The target is a ubiquitin-like domain-containing protein from an unclassified Paenibacillus.

Target sequence: MQSAIITFIINSGQTETVQDLEISLGITLKQLLVLLQTAYLLPEQHQFKCEFSATGEEWNSLEDGEMLSNVIFGDGSLIRIILI

Starting antibody Fv, numbered sequentially along each chain: VH: QVQLVQSGGEVKKPGASVKVSCKASGYTLTDYALSWVRQAPGQGLEWMGWIKPKFGETNYEQKFQGRVTMTTDTSTGTAYMELRSLTSDDTAVYYCARIPNRSGGVLTLGYLDVWGQGTTVTVSS VL: DIQLTQSPDSLAVSLGERATINCKSSQSLYHPSIYKILLAWYQQKPGQPPKLLIYWASKRASGVPDRFSGSGSGTDFTLTISSLQAEDVAVYYCQQHYGKLITFGGGTKVDIK

Backbone model:
Amino acid sequence: MQSAIITFIINSGQTETVQDLEISLGITLKQLLVLLQTAYLLPEQHQFKCEFSATGEEWNSLEDGEMLSNVIFGDGSLIRIILI
Amino acid sequence: QVQLVQSGGEVKKPGASVKVSCKASGYTLTDYALSWVRQAPGQGLEWMGWIKPKFGETNYEQKFQGRVTMTTDTSTGTAYMELRSLTSDDTAVYYCARIPNRSGGVLTLGYLDVWGQGTTVTVSS
Amino acid sequence: DIQLTQSPDSLAVSLGERATINCKSSQSLYHPSIYKILLAWYQQKPGQPPKLLIYWASKRASGVPDRFSGSGSGTDFTLTISSLQAEDVAVYYCQQHYGKLITFGGGTKVDIK
Repeated sequence: MQSAIITFIINSGQTETVQDLEISLGITLKQLLVLLQTAYLLPEQHQFKCEFSATGEEWNSLEDGEMLSNVIFGDGSLIRIILI
Repeated sequence: QVQLVQSGGEVKKPGASVKVSCKASGYTLTDYALSWVRQAPGQGLEWMGWIKPKFGETNYEQKFQGRVTMTTDTSTGTAYMELRSLTSDDTAVYYCARIPNRSGGVLTLGYLDVWGQGTTVTVSS
Repeated sequence: DIQLTQSPDSLAVSLGERATINCKSSQSLYHPSIYKILLAWYQQKPGQPPKLLIYWASKRASGVPDRFSGSGSGTDFTLTISSLQAEDVAVYYCQQHYGKLITFGGGTKVDIK
């Protein structure tokens, strides 16, 4: 299964972090969030609102069951994660 | 250069507590999770738990639940592990070790890339 | 919990010869989401803290000599020292980080024969 370099924008209300990560596109958003929690990029017990953008200009909702390969086709896409 | 420098060795009596410090230098303490690992004389490595300072989260191995507290002081870049109700079975070298987030843009998920020098805790009557 | 079993417990190898250390996991350590095997190897020389040698089963950490290599898949893993040097006398530990809890193998002591 293909991977891509994705820019993650993580907003915790007080801070915003930006990181580029190579991630398998053969996973769902839910699986991705568990990875990010395990890796200490997201808190373990929290809810998240997630959006994706190909360019950073236009943002669309990304739901837990969505396969990343359905919305991301190469390097440079962005995923924005907001802690709620 | 990334370093973890631990407090000096301690001799304790059964029933006492010990608090070991681990000072981070060359990186920001809150950017990385930290594990505590101990090693009894002549024995292998035993994981005690981790702390994720940025979120105030800890996870303790069940054996230590209720006896261990892991904390950080971000103003000094120092992590602490306190172990209470000591017995002779707690005689060990205690290590702190850093958990990186990624290598080459890929998530690393919990190996220990930098270790402190160790703190010997001796519990004897 | 994921159990790691190392063998042998100790090993004596002549200088310049190959040393082989095994680690077996009670379950697969392959993580399909990042295409990596979540097993690490550490070297602990007498009187020193452990030092990371190998992560992702086969990736050498920075500064680790080429004579150290890791291999394996699924549940069976090997650390190989292709030509043992005097400074390689140490105890070697495998470690998994696939599960929620970190666990270590019991260690393998390597000595010069």

All structures and binding effects described here were computed, not measured, and would need testing in the laboratory.

Step 1 made the mutant heavy-chain Gly105→Arg/light-chain His97→Asp, and predicted binding was enhanced over the starting design. In CDR-H3, Arg105 kept the glycine's backbone hydrogen bond with target Glu22 and added a long side chain that lay against target Ile5 and Asp20. In CDR-L3, His97 had made no lasting contact, whereas Asp97 touched target Tyr40 and hydrogen-bonded to it. Either gain could have contributed. Both mutations were carried into the template, the best design so far, on which each new step was built and judged.

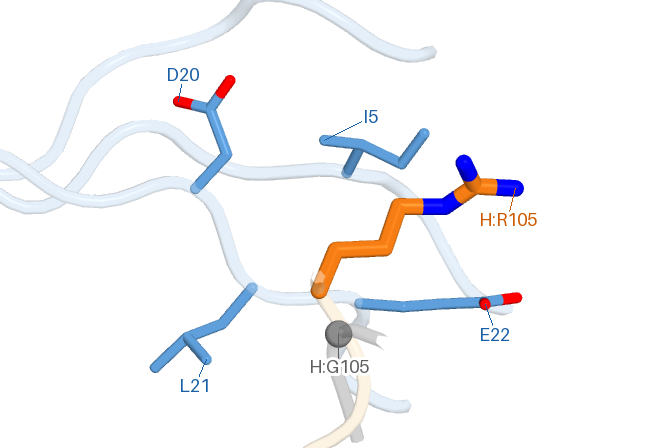
Heavy-chain Gly105→Arg beside target Ile5, Asp20, Leu21 and Glu22, with the old side chain gray, the new one orange and target residues blue. These views use one predicted model apiece and draw its polar contacts as dashes; the text goes by what most predictions agree on, which may be fewer bonds.

In step 2, heavy-chain Asn101→Gly/light-chain Ser33→Asp was expected to raise affinity for the target. Asn101 in CDR-H3 had rested on target Leu41, while the glycine only grazed Ala39 and Leu41. In CDR-L1, Ser33 had brushed target Ser24, Ile27 and Leu35, and the aspartate settled more firmly against Ile27. Glycine may have let its loop relax, or aspartate may have fitted the edge of the site better, but their effects could not be separated. Both joined the template.

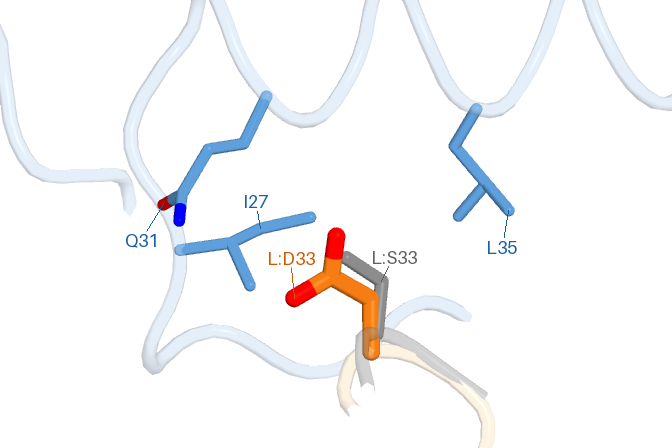
Light-chain Ser33→Asp with target Ile27, Gln31 and Leu35.

In step 3, the heavy-chain Phe55→Tyr/Arg105→Ile variant's predicted affinity sank far below the template's. Phe55 in CDR-H2 had nestled among target Leu41, Leu42, Pro43 and Leu83, and Arg105 had engaged target Ile5, Asp20 and Glu22. The variant could not be placed reliably on the target, so its contacts were unknown. A hydroxyl may be costly to bury in that nonpolar patch, and branched isoleucine may lack arginine's reach. The template was kept.

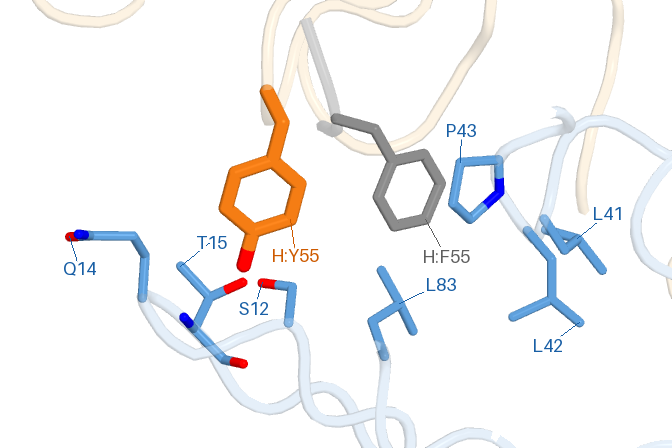
Heavy-chain Phe55→Tyr, overlaid on the template's pose, near target residues including Leu41, Leu42, Pro43 and Leu83.

Step 4 tried heavy-chain Arg102→Ile/light-chain Asp33→Val, and computed binding went down sharply. Arg102 in CDR-H3 had lain against target Gln19 and Leu21 and hydrogen-bonded to Gln19. Isoleucine lost the bond but kept both neighbours and added Leu41. Light-chain Val33 retained target Ile27 and also reached Gln31 and Leu35.

Further away, light-chain Tyr35 gained contacts with target Met1 and Ser24, but heavy-chain Trp50, Lys52 and Lys54 each lost an interaction, and heavy-chain Glu57 came close to the like-charged target Glu44. This disturbance of CDR-H2 may have outweighed the added nonpolar contact. Neither mutation was retained.

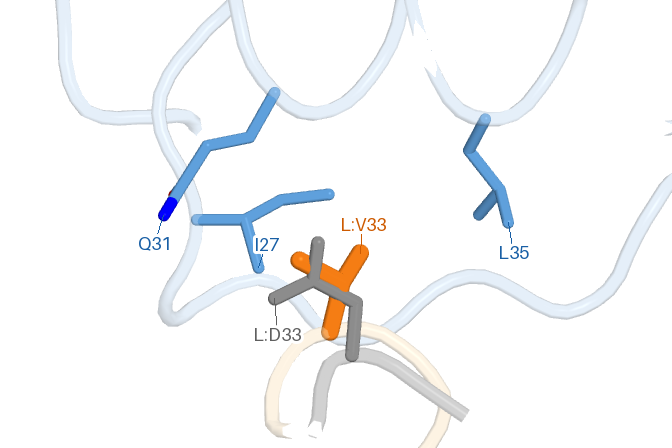
Light-chain Asp33→Val with target Ile27, Gln31 and Leu35.

Step 5 made the single mutant light-chain Asp33→Leu, and predicted binding was diminished. Leucine left target Ile27 for Gln31 and Leu35, while heavy-chain Leu109 lost its own contact with Leu35. Together with the valine result, this suggested that a greasy side chain offers no advantage here, perhaps because it unsettles the fit on the target helix. Asp33 stayed.

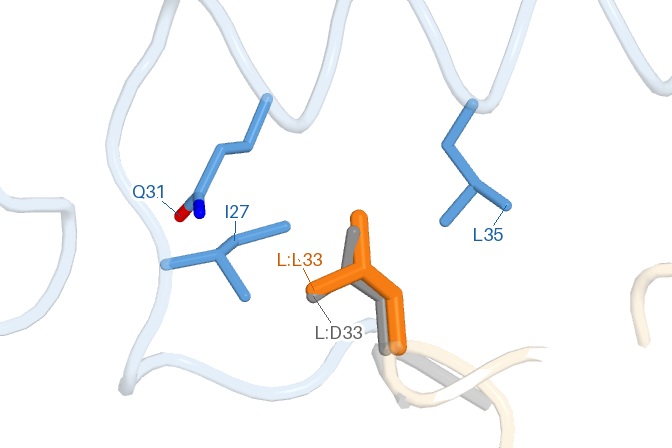
Light-chain Asp33→Leu with target Ile27, Gln31 and Leu35.

In step 6, heavy-chain Lys54→Arg/Phe55→Val was expected to lower affinity greatly. In the template's CDR-H2, Lys54 leaned on target Thr17 and Phe55 covered the patch around target Leu41 and Pro43. No trustworthy arrangement emerged for the variant. Valine is probably too short to replace the ring, although the bulkier head of arginine could also have interfered. The pair was dropped.

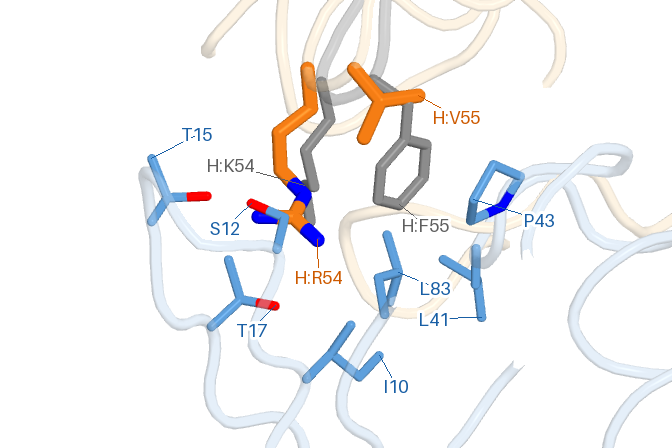
Heavy-chain Lys54→Arg/Phe55→Val, overlaid on the template's pose, near target residues including Thr17, Leu41, Pro43 and Leu83.

In step 7, the heavy-chain Arg102→Pro variant's predicted affinity stayed about level with the template's. Like isoleucine earlier, proline gave up the hydrogen bond to target Gln19 while touching Gln19, Leu21 and Leu41. Heavy-chain Lys54 switched from resting on target Thr17 to hydrogen-bonding with it, and light-chain His31 met target Leu35 as heavy-chain Leu109 left it. The arginine's hydrogen bond thus appeared dispensable, making its loss alone an unlikely explanation for step 4. With no clear gain, the template kept Arg102.

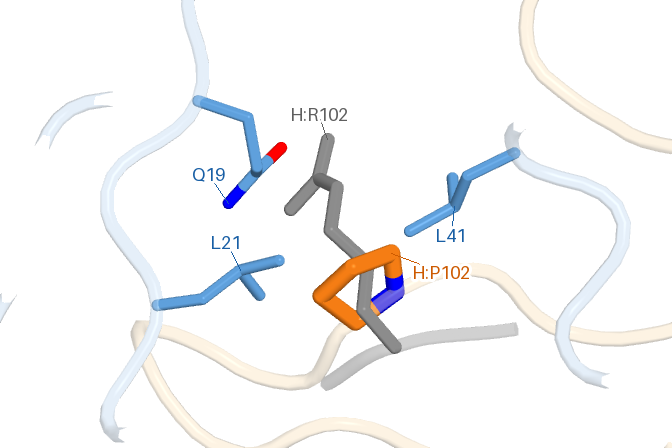
Heavy-chain Arg102→Pro with target Gln19, Leu21 and Leu41.

Step 8 tried light-chain Tyr98→Phe, and computed binding went up. This CDR-L3 tyrosine had no persistent contact with the target, and phenylalanine only skimmed target Thr38, so the contacts did little to explain the gain. Removing a hydroxyl can help when it would otherwise shed water without finding a partner, but that remained a conjecture. Phe98 entered the template.

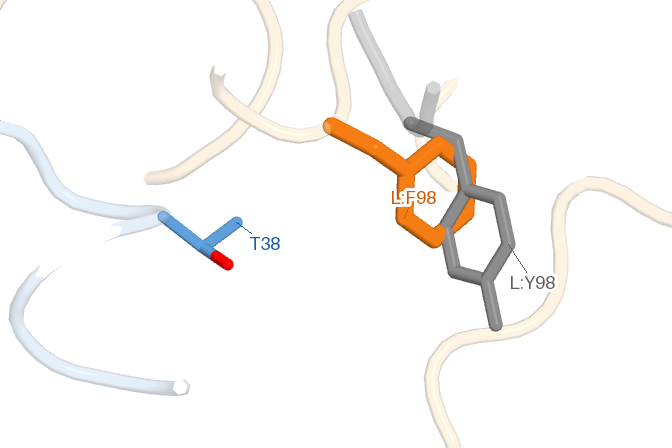
Light-chain Tyr98→Phe with target Thr38.

Step 9 made the mutant heavy-chain Gly104→Leu/Leu107→Phe, and predicted binding was severely diminished. Within CDR-H3, Gly104 had lightly touched target Asp20 and Leu21, while Leu107 bridged Leu21 on a target strand and Leu35 on the helix. The variant had no dependable placement. Enlarging both residues may have crowded the loop, and replacing glycine may also have restricted its backbone. The template was unchanged.

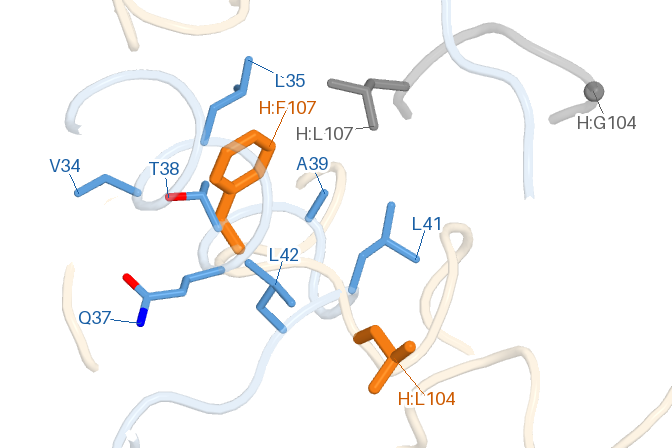
Heavy-chain Gly104→Leu/Leu107→Phe, overlaid on the template's pose, near target residues including Leu35, Thr38, Ala39 and Leu41.

In step 10, heavy-chain Leu107→Phe alone was expected to lower affinity. The ring kept leucine's contacts with target Leu21 and Leu35 and added Ile23, Leu36 and Ala39. Touching more residues need not mean fitting better, and a rigid ring may suit this groove less well than leucine. The milder loss than in step 9 implied that Gly104→Leu had added to the damage there. Leu107 remained.

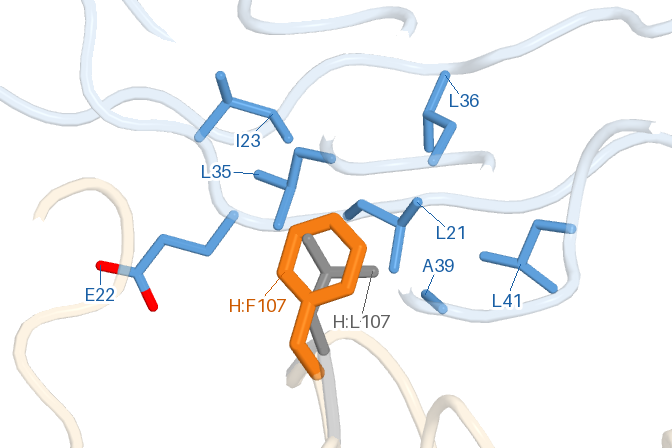
Heavy-chain Leu107→Phe among target residues including Leu21, Ile23, Leu35, Leu36 and Ala39.

In step 11, the light-chain Asp97→Ser variant's predicted affinity fell far below the template's. Serine lost both the hydrogen bond and the packing against target Tyr40 and found no stable substitute. Heavy-chain Phe55 also slipped off target Leu83. A carboxylate is a good acceptor for a tyrosine hydroxyl, and neither serine nor the original histidine reproduced the bond. This single mutation supported the value of Asp97, which was kept.

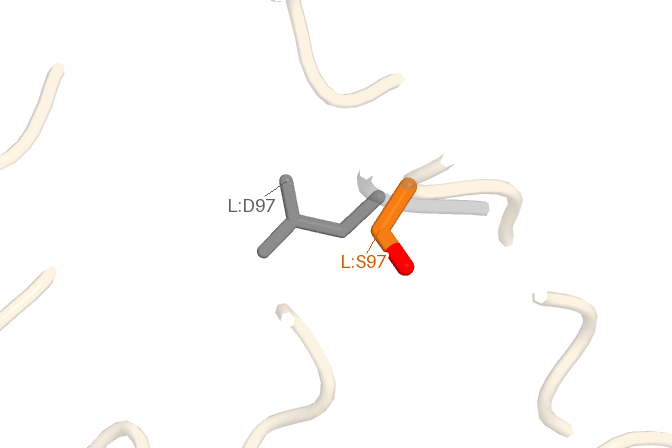
Light-chain Asp97→Ser, with the template overlaid on the variant's pose and no target residue near enough to draw.

Step 12 tried heavy-chain Ile99→Lys, and computed binding dropped steeply. Ile99 in CDR-H3 had pressed against target Tyr40, whereas lysine made a hydrogen bond to it through the backbone. Heavy-chain Arg102 and light-chain Asp33 gained some packing, but CDR-H2 loosened: Trp50 left target Tyr40, Lys52 lost its bond to target Leu42, Phe55 left target Leu83, and Glu57 approached the like charge of target Glu44. A charged side chain probably disrupted the nonpolar wall around the tyrosine. The template kept Ile99.

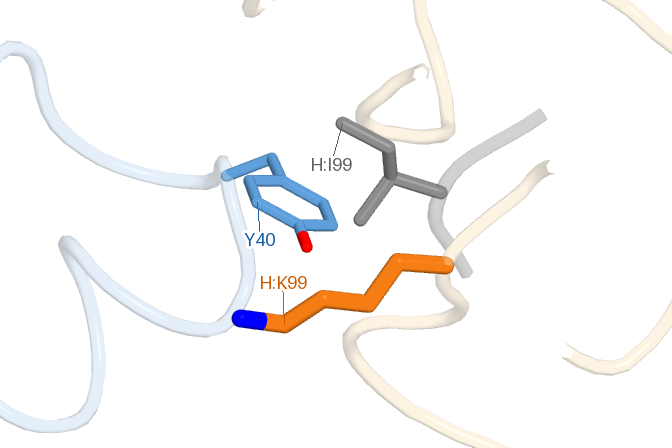
Heavy-chain Ile99→Lys with target Tyr40.

Step 13 made the mutant heavy-chain Leu107→Thr/light-chain Tyr35→Phe, and predicted binding was greatly diminished. Leu107 had sat against target Leu21 and Leu35, while Tyr35 in CDR-L1 made only glancing contact with target Met1 and Ser24. The variant's position on the target was too uncertain to read new contacts. Small, polar threonine plausibly underfilled the groove, though the light-chain mutation could not be cleared of blame. Both were discarded.

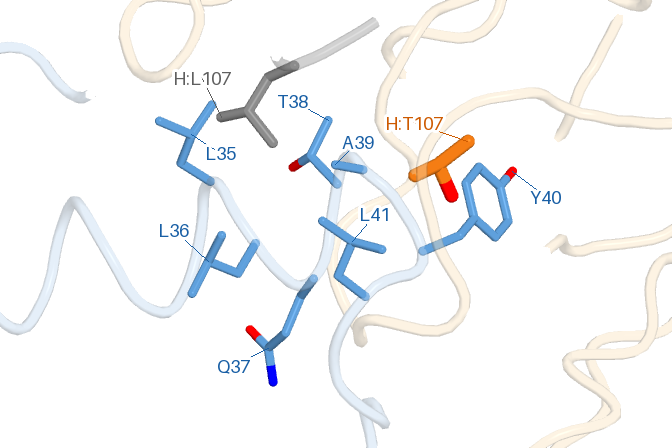
Heavy-chain Leu107→Thr, overlaid on the template's pose, beside target Leu35 through Leu41.

In step 14, heavy-chain Lys52→Trp was expected to reduce affinity by a wide margin. This CDR-H2 lysine had lain along target Tyr40, hydrogen-bonded to the Leu42 backbone and formed a salt bridge with Glu44. Tryptophan spread over target Tyr40 through Pro43 but made neither polar interaction, and heavy-chain Phe55 lost its hold on Leu41 and Leu42. New contacts from light-chain Lys100 to target Gln37, Tyr40 and Glu44 evidently did not compensate. The site seemed to need a slender, positive side chain, and Lys52 stayed.

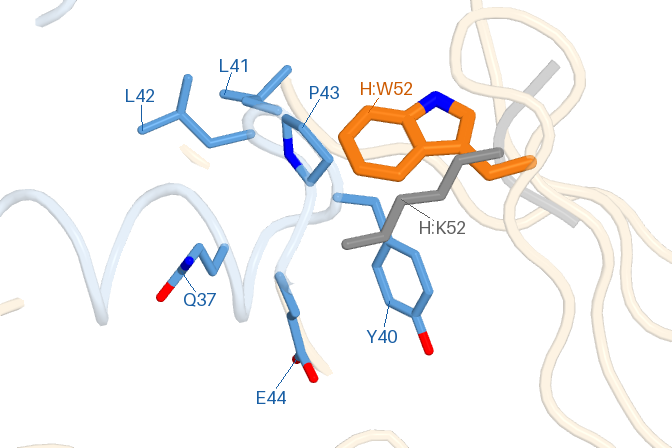
Heavy-chain Lys52→Trp with target Gln37 and Tyr40 through Glu44.

In step 15, the heavy-chain Trp50→Met variant's predicted affinity sank far below the template's. Both side chains touched target Tyr40, but their CDR-H2 neighbours fared differently. With methionine, Lys52 and Glu57 lost hydrogen bonds to the target backbone at Leu42 and Gln45, respectively, and Phe55 lost target Leu83. The gains were heavy-chain Arg102 against target Gln19 and a bond from light-chain Tyr35 to target Ser24. The broad indole may brace this region in a way flexible methionine cannot. Trp50 was retained.

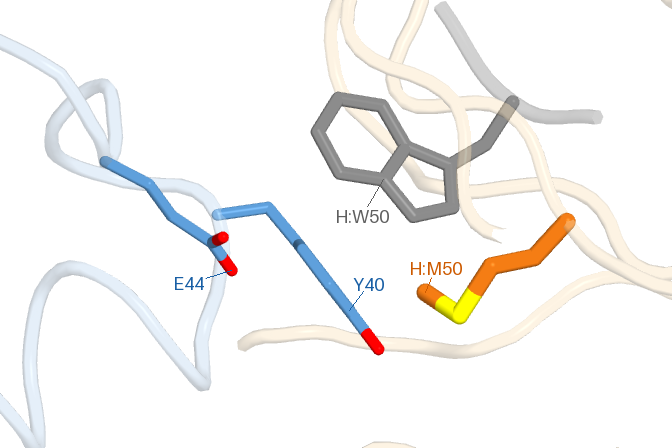
Heavy-chain Trp50→Met with target Tyr40 and Glu44.

Step 16 tried light-chain Tyr35→Glu, and computed binding stayed roughly where it was. Tyrosine had only brushed target Met1 and Ser24, and glutamate rested against Met1. Tolerance of such different chemistry suggested a peripheral position that contributed little. The template kept Tyr35.

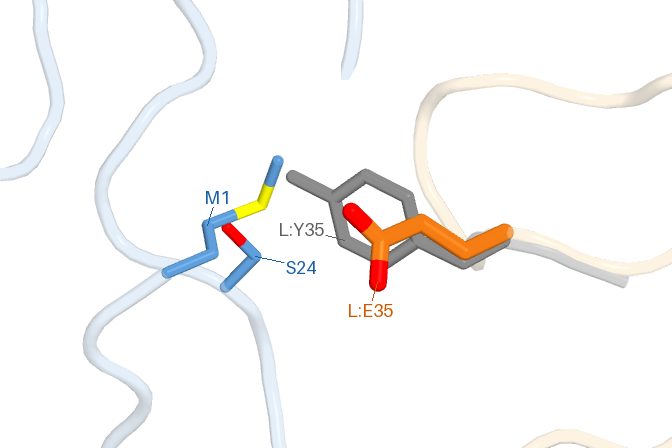
Light-chain Tyr35→Glu with target Met1 and Ser24.

The best design overall was the template from step 8, carrying heavy-chain Asn101→Gly/Gly105→Arg and light-chain Ser33→Asp/His97→Asp/Tyr98→Phe. It was predicted to bind far better than the starting antibody, and its interface was modelled with confidence.

Final sequence: VH: QVQLVQSGGEVKKPGASVKVSCKASGYTLTDYALSWVRQAPGQGLEWMGWIKPKFGETNYEQKFQGRVTMTTDTSTGTAYMELRSLTSDDTAVYYCARIPGRSGRVLTLGYLDVWGQGTTVTVSS VL: DIQLTQSPDSLAVSLGERATINCKSSQSLYHPDIYKILLAWYQQKPGQPPKLLIYWASKRASGVPDRFSGSGSGTDFTLTISSLQAEDVAVYYCQQDFGKLITFGGGTKVDIK

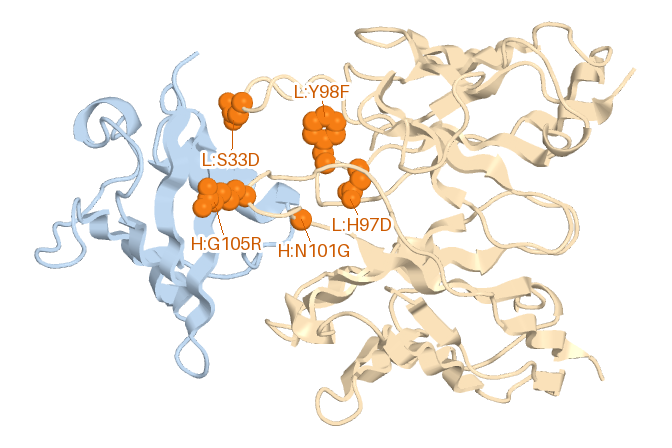
The whole final complex, with the target pale blue, the binder pale orange and side chains that differ from the start as orange spheres.

The predictions favor a binder that surrounds target Tyr40, with a broad aromatic ring at heavy-chain Trp50, nonpolar support from heavy-chain Ala33 and Ile99, and a hydrogen-bond acceptor at light-chain Asp97. Next to these, they favor a slim positive side chain at heavy-chain Lys52 to pair with target Glu44. Heavy-chain Phe55 appears suited to the patch formed by target Leu41, Leu42, Pro43 and Leu83, although it was only replaced in double mutants.

Between the target's strand and helix, the models prefer a medium-sized aliphatic residue at heavy-chain Leu107, with heavy-chain Leu109 and light-chain Ile34 also covering target Leu35. Heavy-chain Gly104 is probably best left small, and light-chain Phe98 is preferred to tyrosine. Heavy-chain Gly101 and Arg105 belong to the favored design without individual proof of benefit, while light-chain Asp33 did better than leucine. Heavy-chain Arg102 and light-chain Tyr35 each leave some room for change.

The predictions argue against placing a positive charge at heavy-chain Ile99, shrinking the residues around target Tyr40, or trading well-placed polar side chains for hydrophobic bulk. Several variants touched more of the target at the mutated position yet were predicted to bind less well, often while contacts elsewhere were lost.